# Tuning an antibody against a Caballeronia Ig-like domain

The target is a cytochrome c-type biogenesis protein H Ig-like domain-containing protein from Caballeronia, and the binder is an antibody Fv.

Target sequence: MPDLAPYIAQQAQKNIDKTRSIFATGSAASLEVRVRLSPALTQRVRPTDTVFVYALADDGSRMPLAVQRLSANQFPATVYLDDSMSMTPSRRLSDFAHVSIDARVSATGQARPAPGDLTGSSGPVSTKDAGVIEVTIGEFVR

Starting design: VH: QVQLQQSDAELVKPGASVKISCKASGYDFTNKSMHWVKQKPEQGLEWIGYIIALFDYTKYNEKFKGKATLTADKSSSTAYMQLNSLTSEDSAVYFCKMVGSAYWGQGTTLTVSS VL: DIVMTQSQKFMSTSLGNRVSVTCKASQNVKNRVAWFQQKPGQSPKTLIYSASKRASGVPDRFTGSGSGTDFTLTINNVQSEDLAEYFCQQYKDDDLTFGGGTKLEIK

The two are predicted to dock like this:
């Protein structure tokens, strides 16, 4: 059996590096999101397709507050969104009382939506006490 | 551990252009803003702008529109800032900084001299 | 533009003392203020964000306070390694501005 100790130590260091944000993690506005693909769309999705899960503010901006990336072979998936994932310093998840959680399957892996991508939305949810947020990908991007 | 390694100091003539690089390691480069900041000797810090590589999205301080152009190469985890039409007012140390990190790049000194 | 003013350009103190660096915003920035430390010959480092929250790895002798327009960085039990310039920054909007800096010297 090959020695796995160096591999395990390397994986542990990568996890530590991912959590070295200056922002507190797991405090206020930690959202638990369950994402699933509509059964009707299973044949349209490859296991290697990229899935984006992202929070949008209720201020009309299309720039996400936070984005998680996963592969379609992970459906159904649970992801967590919090302030450690903030894209800019001025727009953190905890800065908004309500957000919507959207999910999208992209065959190309591009972050910008394209016609033919598959999408779903939670609609508006509270950032304080939403419970588990369900998002079903069941529509086409026009 | 987050590391931001910037390109070496530059000495250039007025009117030229320069491209400064900032290579990121130790985190996901693409989904967080990379900021650029100017510091002249004995003067304050000025925010130039940021890029979010995942969306190829840039935001500029109005003062630096036309002077600076921000780009990124996701495959090499490197952000770039090009400064055009250089004058002596562009002589400064330039820093890159990733949002959410306590540390900045080491700085790149630009000297514009005839 | 939101102007951030640090009225004290230069401060001097002794080891073990308590010092306060002040910063005033030209308009309400809520708690969207960060503090940075720049030691001689080095790049800046984030100390405080959200006006009062310490960045990871920052000693608890550094505290931030204030909201709205008036902000303070307090350094308790000043150490020799605290010789640096300190800058405030507002990030209320994506038009970020810095204070002019306060240079702390230790006798």
């Amino acid at each position: 059996m090959p020695d796995l100790a160096p591999y395990i130590a390397q994986q542990a260091q990568k996890n530590i590096d991912k959590t070295r944000s200056i922002f507190a993690t797991g405090s206020a506005a930690s959202l638990e999101v369950r994402v699933r693909l509509s059964p009707a769309l299973t044949q349209r999705v490859r296991p290697t397709d990229t899935v984006f899960v992202y929070a949008l503010a209720d201020d009309g901006s299309r720039m996400p507050l936070a984005v998680q990336r996963l592969s379609a072979n992970q459906f159904p998936a649970t992801v967590y969104l919090d302030d450690s994932m903030s894209m800019t310093p001025s727009r953190r998840l905890s800065d908004f009382a309500h957000v919507s959680i959207d999910a999208r399957v992209s065959a190309t892996g591009q972050a910008r939506p394209a016609p033919g991508d598959l999408t779903g939305s939670s609609g508006p949810v509270s950032t304080k006490d939403a419970g588990v947020i369900e998002v079903t990908i069941g529509e086409f991007v026009r | 551990q987050v590391q931001l390694q910037q390109s070496d100091a530059e000495l250039v003539k007025p009117g030229a252009s320069v491209k400064i690089s900032c290579k990121a390691s130790g985190y996901d480069f693409t989904n967080k803003s990379m900021h650029w900041v100017k510091q002249k000797p004995e003067q304050g810090l000025e925010w130039i702008g940021y890029i979010i590589a995942l969306f190829d999205y840039t935001k500029y301080n109005e003062k630096f529109k036309g002077k600076a152009t921000l780009t990124a190469d996701k495959s090499s985890s490197t952000a770039y800032m090009q400064l055009n039409s250089l004058t002596s007012e562009d002589s400064a140390v330039y820093f890159c900084k990733m949002v959410g990190s306590a540390y900045w790049g080491q700085g790149t000194t630009l000297t514009v001299s005839s | 533009d939101i102007v951030m003013t640090q009225s004290q350009k230069f401060m001097s103190t002794s080891l073990g003392n308590r010092v306060s660096v002040t910063c005033k915003a030209s308009q309400n920035v809520k708690n969207r203020v960060a503090w940075f430390q720049q030691k001689p010959g080095q790049s800046p480092k984030t100390l405080i964000y959200s006006a009062s929250k310490r960045a990871s790895g920052v000693p608890d002798r550094f505290t931030g306070s204030g909201s709205g327009t008036d902000f303070t960085l307090t350094i308790n039990n000043v150490q020799s390694e605290d010789l640096a310039e300190y800058f405030c920054q507002q990030y209320k909007d994506d038009d970020l501005t810095f204070g002019g800096g306060t240079k702390l010297e230790i006798k």

Antibody residues carry H: for the heavy chain or L: for the light chain, and target residues have no prefix. Numbering runs sequentially along each chain.

The site centers on a target loop, S86 to R92, where M87, T88, P89 and S90 meet the two antibody chains. CDR-H2 also covers a hydrophobic patch made of F52, M63, P64, V67 and A111. The light chain rests against I22 and F23, while R69, R92 and D95 bring charges to the interface.

All structures and binding effects here are computed, not measured. Each mutant makes one swap in the parent, the best design so far.

## 1. H:Y50T

H:Y50T is flagged for a predicted loss of affinity. In CDR-H2, the tyrosine lies against T88, whereas threonine keeps no stable contact. The antibody shifts, and H:H35 loses P89. New hydrogen bonds from H:K32 apparently cannot replace the ring's packing, so tyrosine stays.

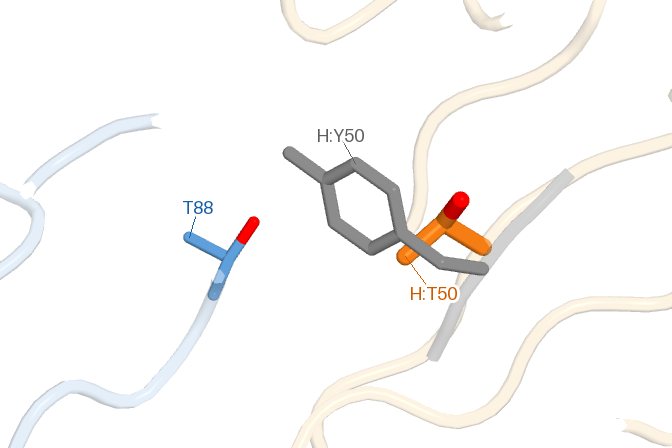
H:Y50T beside T88, with the old side chain in gray, the new one in orange and the target in blue. In every panel, a dashed line is a polar contact in that particular model; the text goes by what most predictions agree on, which may be fewer bonds.

## 2. L:D93P

The L:D93P mutant shows essentially unchanged binding in the prediction. This CDR-L3 position only grazes S90 with either residue, which may explain why a rigid proline is tolerated even though the pose moves. The swap is not kept.

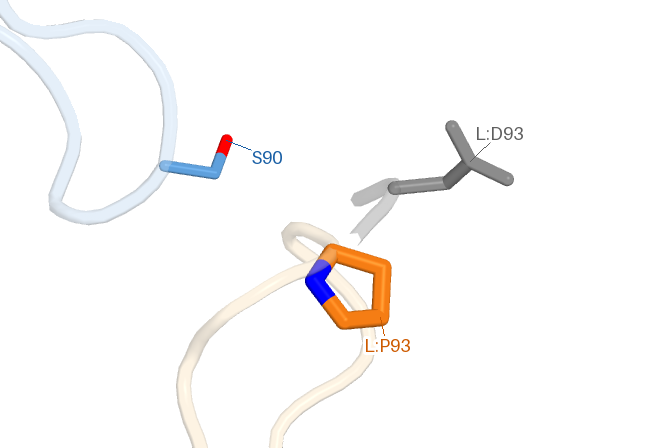
L:D93P next to target residue S90.

## 3. L:R32K

With L:R32K, predicted affinity rises above the parent's. The CDR-L1 arginine forms a salt bridge with D95 while sitting near the like-charged R92. Lysine preserves both relationships and adds a hydrogen bond to the S90 backbone, the likely source of the gain. This mutant becomes the parent.

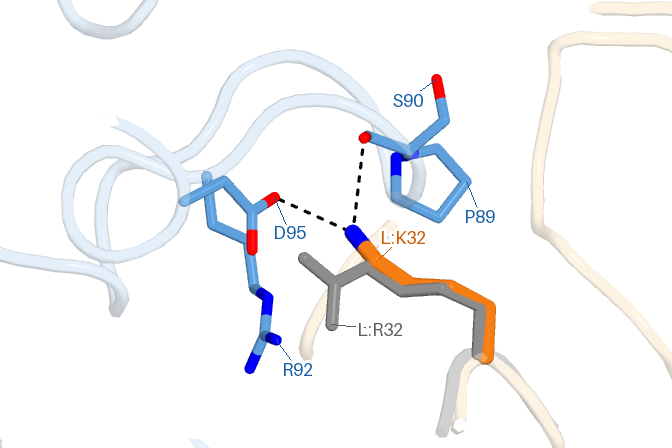
L:R32K among target residues P89, S90, R92 and D95.

## 4. H:Y27N

The takeaway for H:Y27N is that modelled binding holds steady. Neither residue makes a lasting target contact from this CDR-H1 position. Elsewhere, H:K32 gains packing on S86, while the salt bridge from H:D28 to R69 and the backbone bond from H:G100 to I22 disappear at little apparent cost. The parent stays.

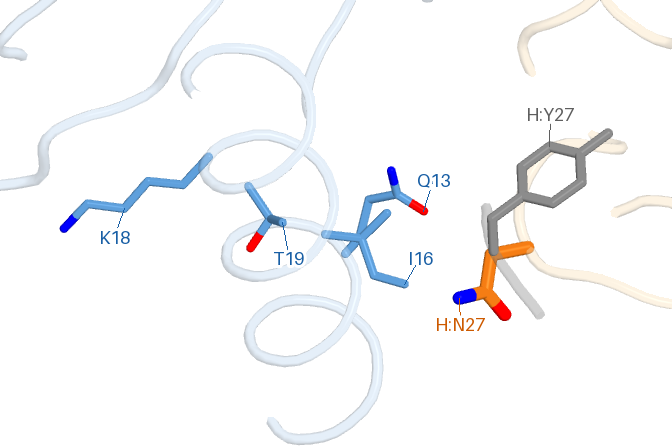
H:Y27N with target residues Q13, I16, K18 and T19.

## 5. H:N31W

Grafting H:N31W onto the parent is predicted to loosen its grip severely. The CDR-H1 asparagine hydrogen-bonds to the V67 backbone. Tryptophan may be too bulky for that spot, but the mutant cannot be placed reliably, so its contacts are unknown. Asparagine is retained.

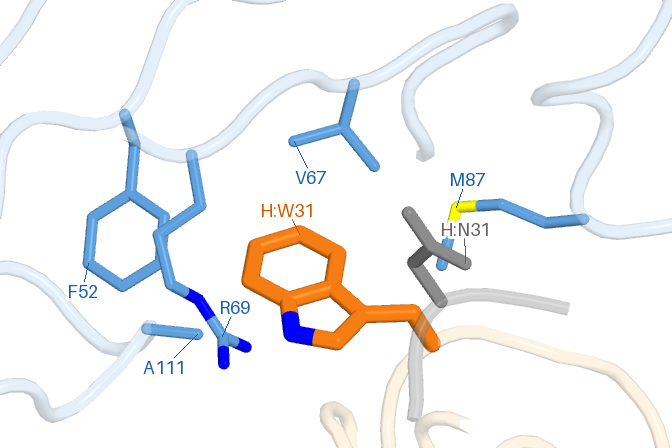
H:N31W with target residues F52, V67, R69, M87 and A111.

## 6. H:Y50K

The prediction flags H:Y50K for a large affinity loss. Lysine only brushes T88, where tyrosine packs against it, and H:H35 again loses P89. A few hydrogen bonds appear elsewhere, but a long, flexible side chain seems no substitute for a broad ring. The swap is dropped.

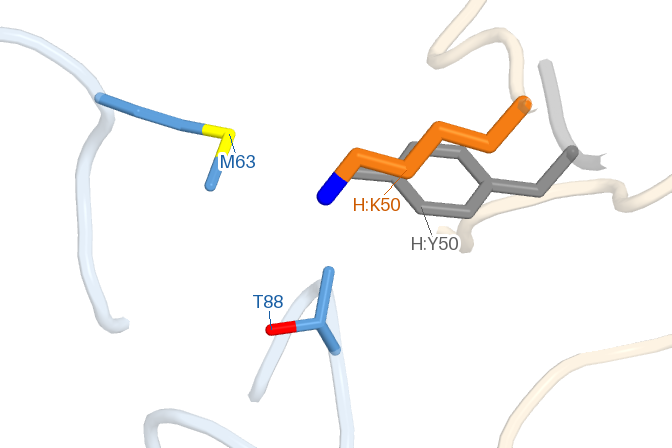
H:Y50K near target residues M63 and T88.

## 7. H:T30K

The H:T30K mutant's computed affinity sinks far below the parent's. The CDR-H1 threonine hydrogen-bonds to R69, and lysine replaces that bond with a positive charge beside the arginine. Repulsion is the likely problem, and neighboring H:N31 also loses its bond to V67. Threonine stays.

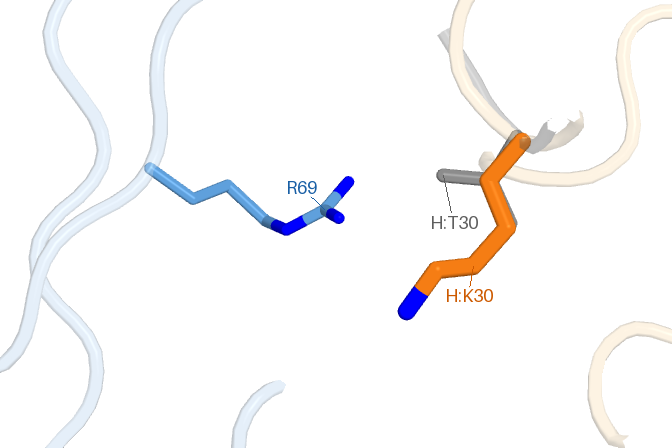
H:T30K beside target residue R69.

## 8. L:R54G

For L:R54G, the upshot is that predicted binding stays level. Arginine and glycine both make only glancing contact with I22, suggesting that this CDR-L2 side chain contributes little. L:D94 picks up a hydrogen bond to T88 without a clear benefit, and the parent is unchanged.

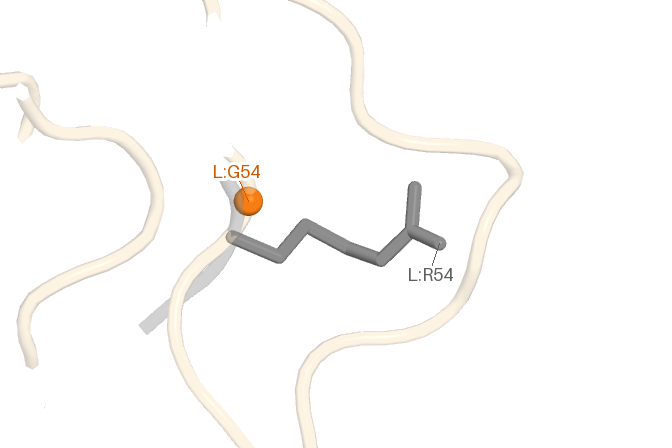
L:R54G, with no target residue close enough to draw.

## 9. H:I52P

Putting H:I52P into the parent sharply weakens its modelled grip. The CDR-H2 isoleucine touches both M63 and M87, but proline reaches only M87. Nearby contacts rearrange: H:H35 gains a bond to the M87 backbone, while H:S33 loses its backbone pairing there and H:N31 releases V67. Proline's constrained backbone may distort these adjoining loops, and the swap is discarded.

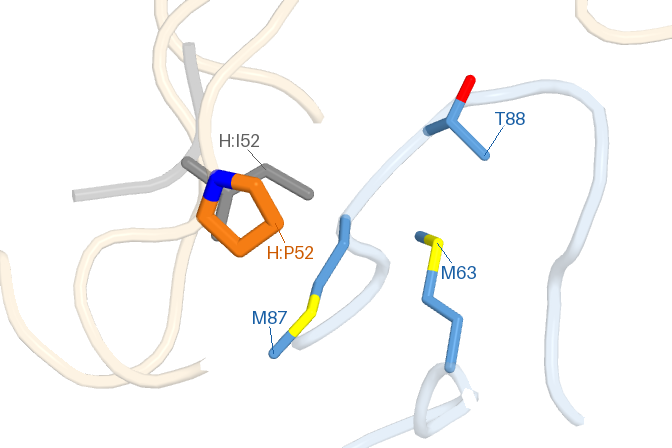
H:I52P with target residues M63, M87 and T88.

## 10. H:F55Q

H:F55Q draws a flag for a steep drop in predicted affinity. This CDR-H2 phenylalanine nestles among M63, P64, V67, M87 and A111, and its backbone bonds to R112. The glutamine mutant yields no trustworthy pose, plausibly because a polar amide is a poor filler for such a greasy patch. The parent stands.

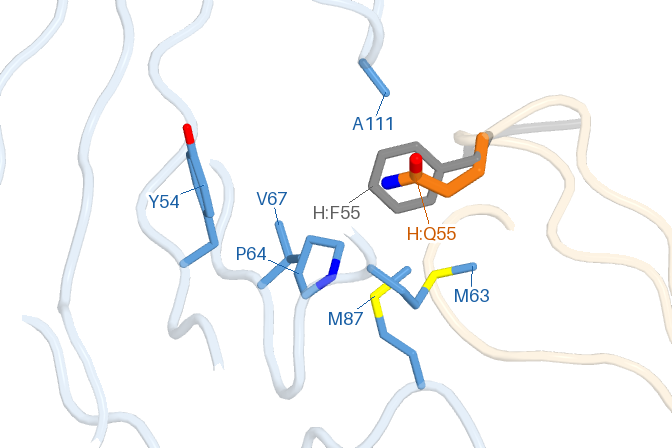
H:F55Q among target residues Y54, M63, P64, V67, M87 and A111.

## 11. H:K32S

The H:K32S mutant shows poorer computed binding. In CDR-H1, lysine leans on M85, whereas serine hydrogen-bonds to the S86 backbone. The pose shifts and H:F55 loses V67. Lysine's long hydrocarbon stem may be worth more here than the new polar contact, and it stays.

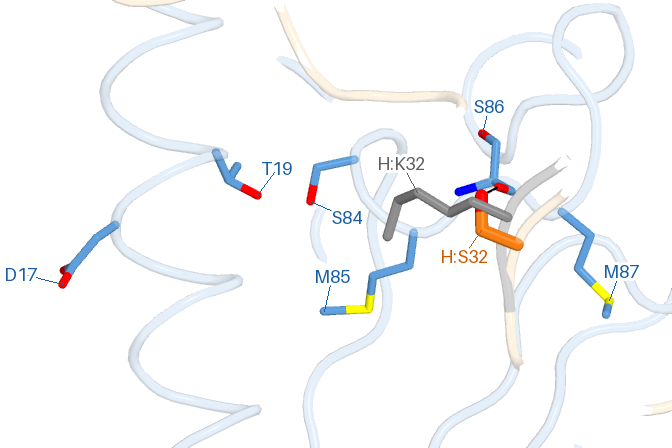
H:K32S with target residues D17, T19 and S84 through M87.

## 12. L:D94T

With L:D94T, affinity is expected to fall below the parent's. The CDR-L3 aspartate hydrogen-bonds to S90, which threonine hardly reaches. L:K32 also loses its bond to the S90 backbone, so a weaker hold on that serine probably explains the decline. Aspartate is kept.

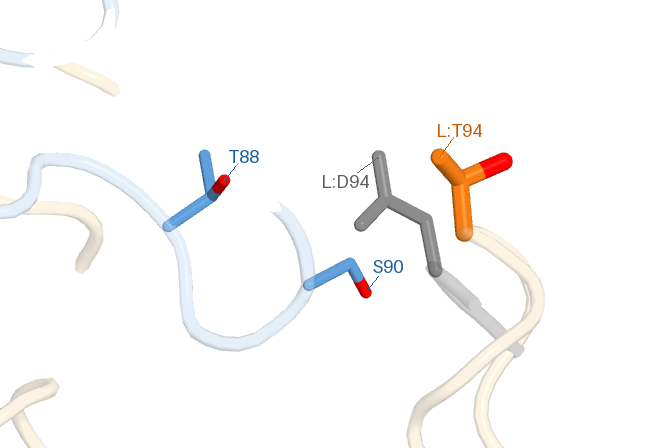
L:D94T beside target residues T88 and S90.

## 13. H:F55Y

Here's the takeaway for H:F55Y: predicted binding is about the same. Tyrosine keeps phenylalanine's hydrophobic partners and the backbone bond to R112, although some contacts around I22 and F23 lapse. Set against the glutamine result, this suggests that the aromatic ring is what matters. With no gain, phenylalanine remains.

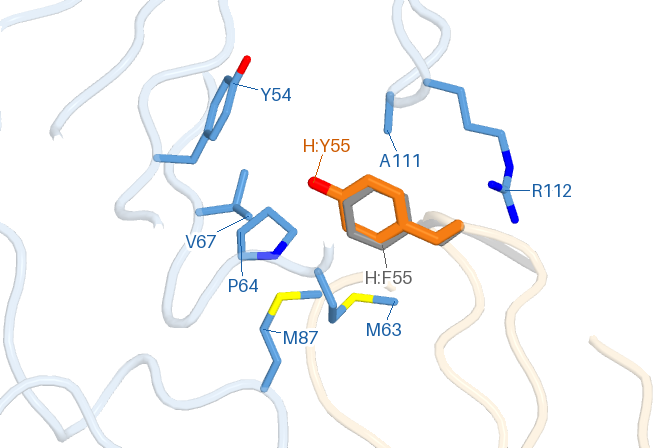
H:F55Y among target residues Y54, M63, P64, V67, M87, A111 and R112.

## 14. H:V99T

Adding H:V99T to the parent improves its predicted grip. The CDR-H3 valine packs against T88 and P89, while the similarly sized but polar threonine only skims S86 through P89. L:L96 also loses P89, so the packing here does not explain the gain.

The benefit may be indirect: H:A102 gains a backbone pairing with R20, and L:D94 now both touches and hydrogen-bonds to T88. This mutant becomes the parent, with L:R32K carried along.

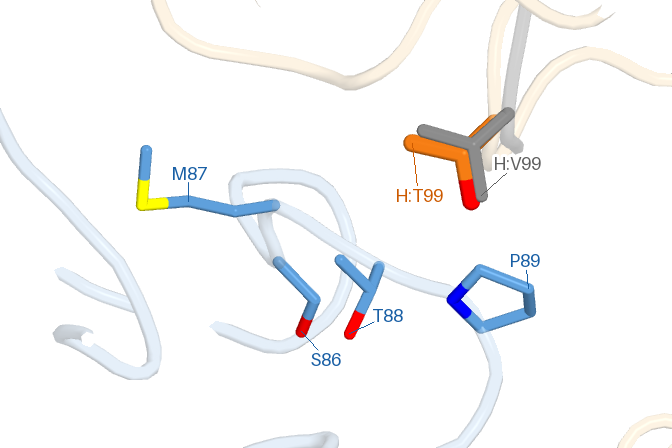
H:V99T alongside target residues S86, M87, T88 and P89.

## 15. L:D94H

The flag on L:D94H is a major predicted affinity loss. In this parent, aspartate packs against and hydrogen-bonds to both T88 and S90, including the S90 backbone. Histidine holds none of these contacts, the pose moves, and backbone bonds to R20 and I22 are lost. A compact carboxylate seems better suited to these hydroxyl-bearing residues, so aspartate stays.

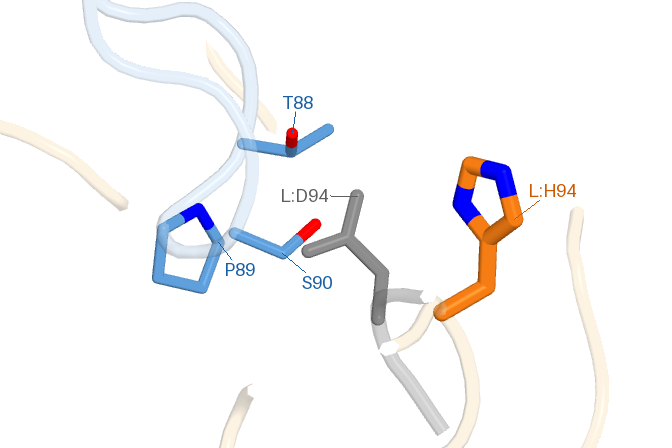
L:D94H near target residues T88, P89 and S90.

## 16. H:Y50Q

The H:Y50Q mutant shows much poorer modelled binding. Glutamine scarcely meets T88, tyrosine's packing partner, and the antibody shifts. As with threonine and lysine, H:H35 loses P89, suggesting that the ring also helps seat the target loop against that histidine. The swap is rejected.

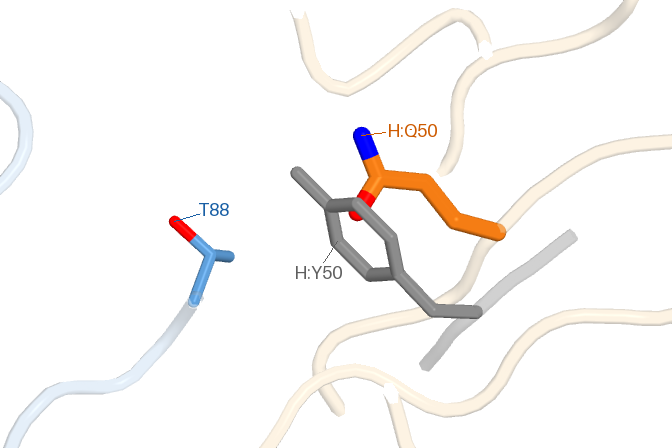
H:Y50Q beside target residue T88.

## What this target wants

The best design is mutant 14, which combines L:R32K and H:V99T. It is predicted to bind far better than the starting antibody, and its interface is modelled with confidence.

Final design: VH: QVQLQQSDAELVKPGASVKISCKASGYDFTNKSMHWVKQKPEQGLEWIGYIIALFDYTKYNEKFKGKATLTADKSSSTAYMQLNSLTSEDSAVYFCKMTGSAYWGQGTTLTVSS VL: DIVMTQSQKFMSTSLGNRVSVTCKASQNVKNKVAWFQQKPGQSPKTLIYSASKRASGVPDRFTGSGSGTDFTLTINNVQSEDLAEYFCQQYKDDDLTFGGGTKLEIK

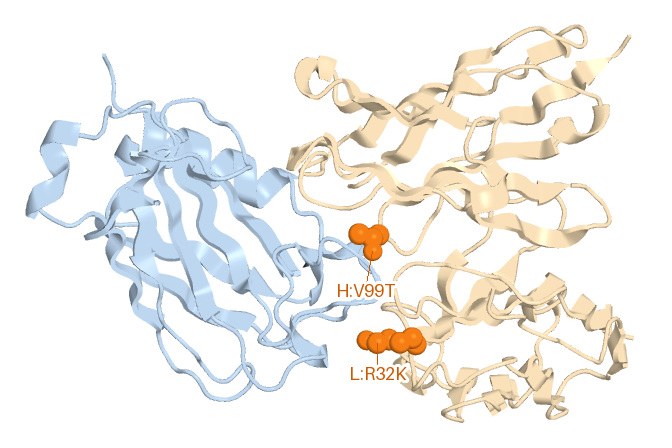
The final complex, with the target in pale blue, the antibody in pale orange and the L:R32K and H:V99T side chains as orange spheres.

The predictions favor a hydrophobic face on CDR-H2: H:Y50 against T88, H:I52 against M87, and phenylalanine or tyrosine at H:55 in the patch around M63 and V67. In CDR-H1, they favor small polar residues at H:30 and H:31, near R69 and the V67 backbone, and the long side chain of H:K32 against M85.

Along the central target loop, the preferred partners are aspartate at L:94 for T88 and S90, lysine at L:32 for S90 and D95, and threonine over valine at H:99. Positions H:27, L:54 and L:93 each tolerate the one swap tried.

The predictions argue against replacing the rings at H:50 or H:55 with nonaromatic polar residues, or placing positive charge at H:30 beside R69. They also disfavor tryptophan at H:31, serine at H:32, proline at H:52 and giving up the carboxylate at L:94.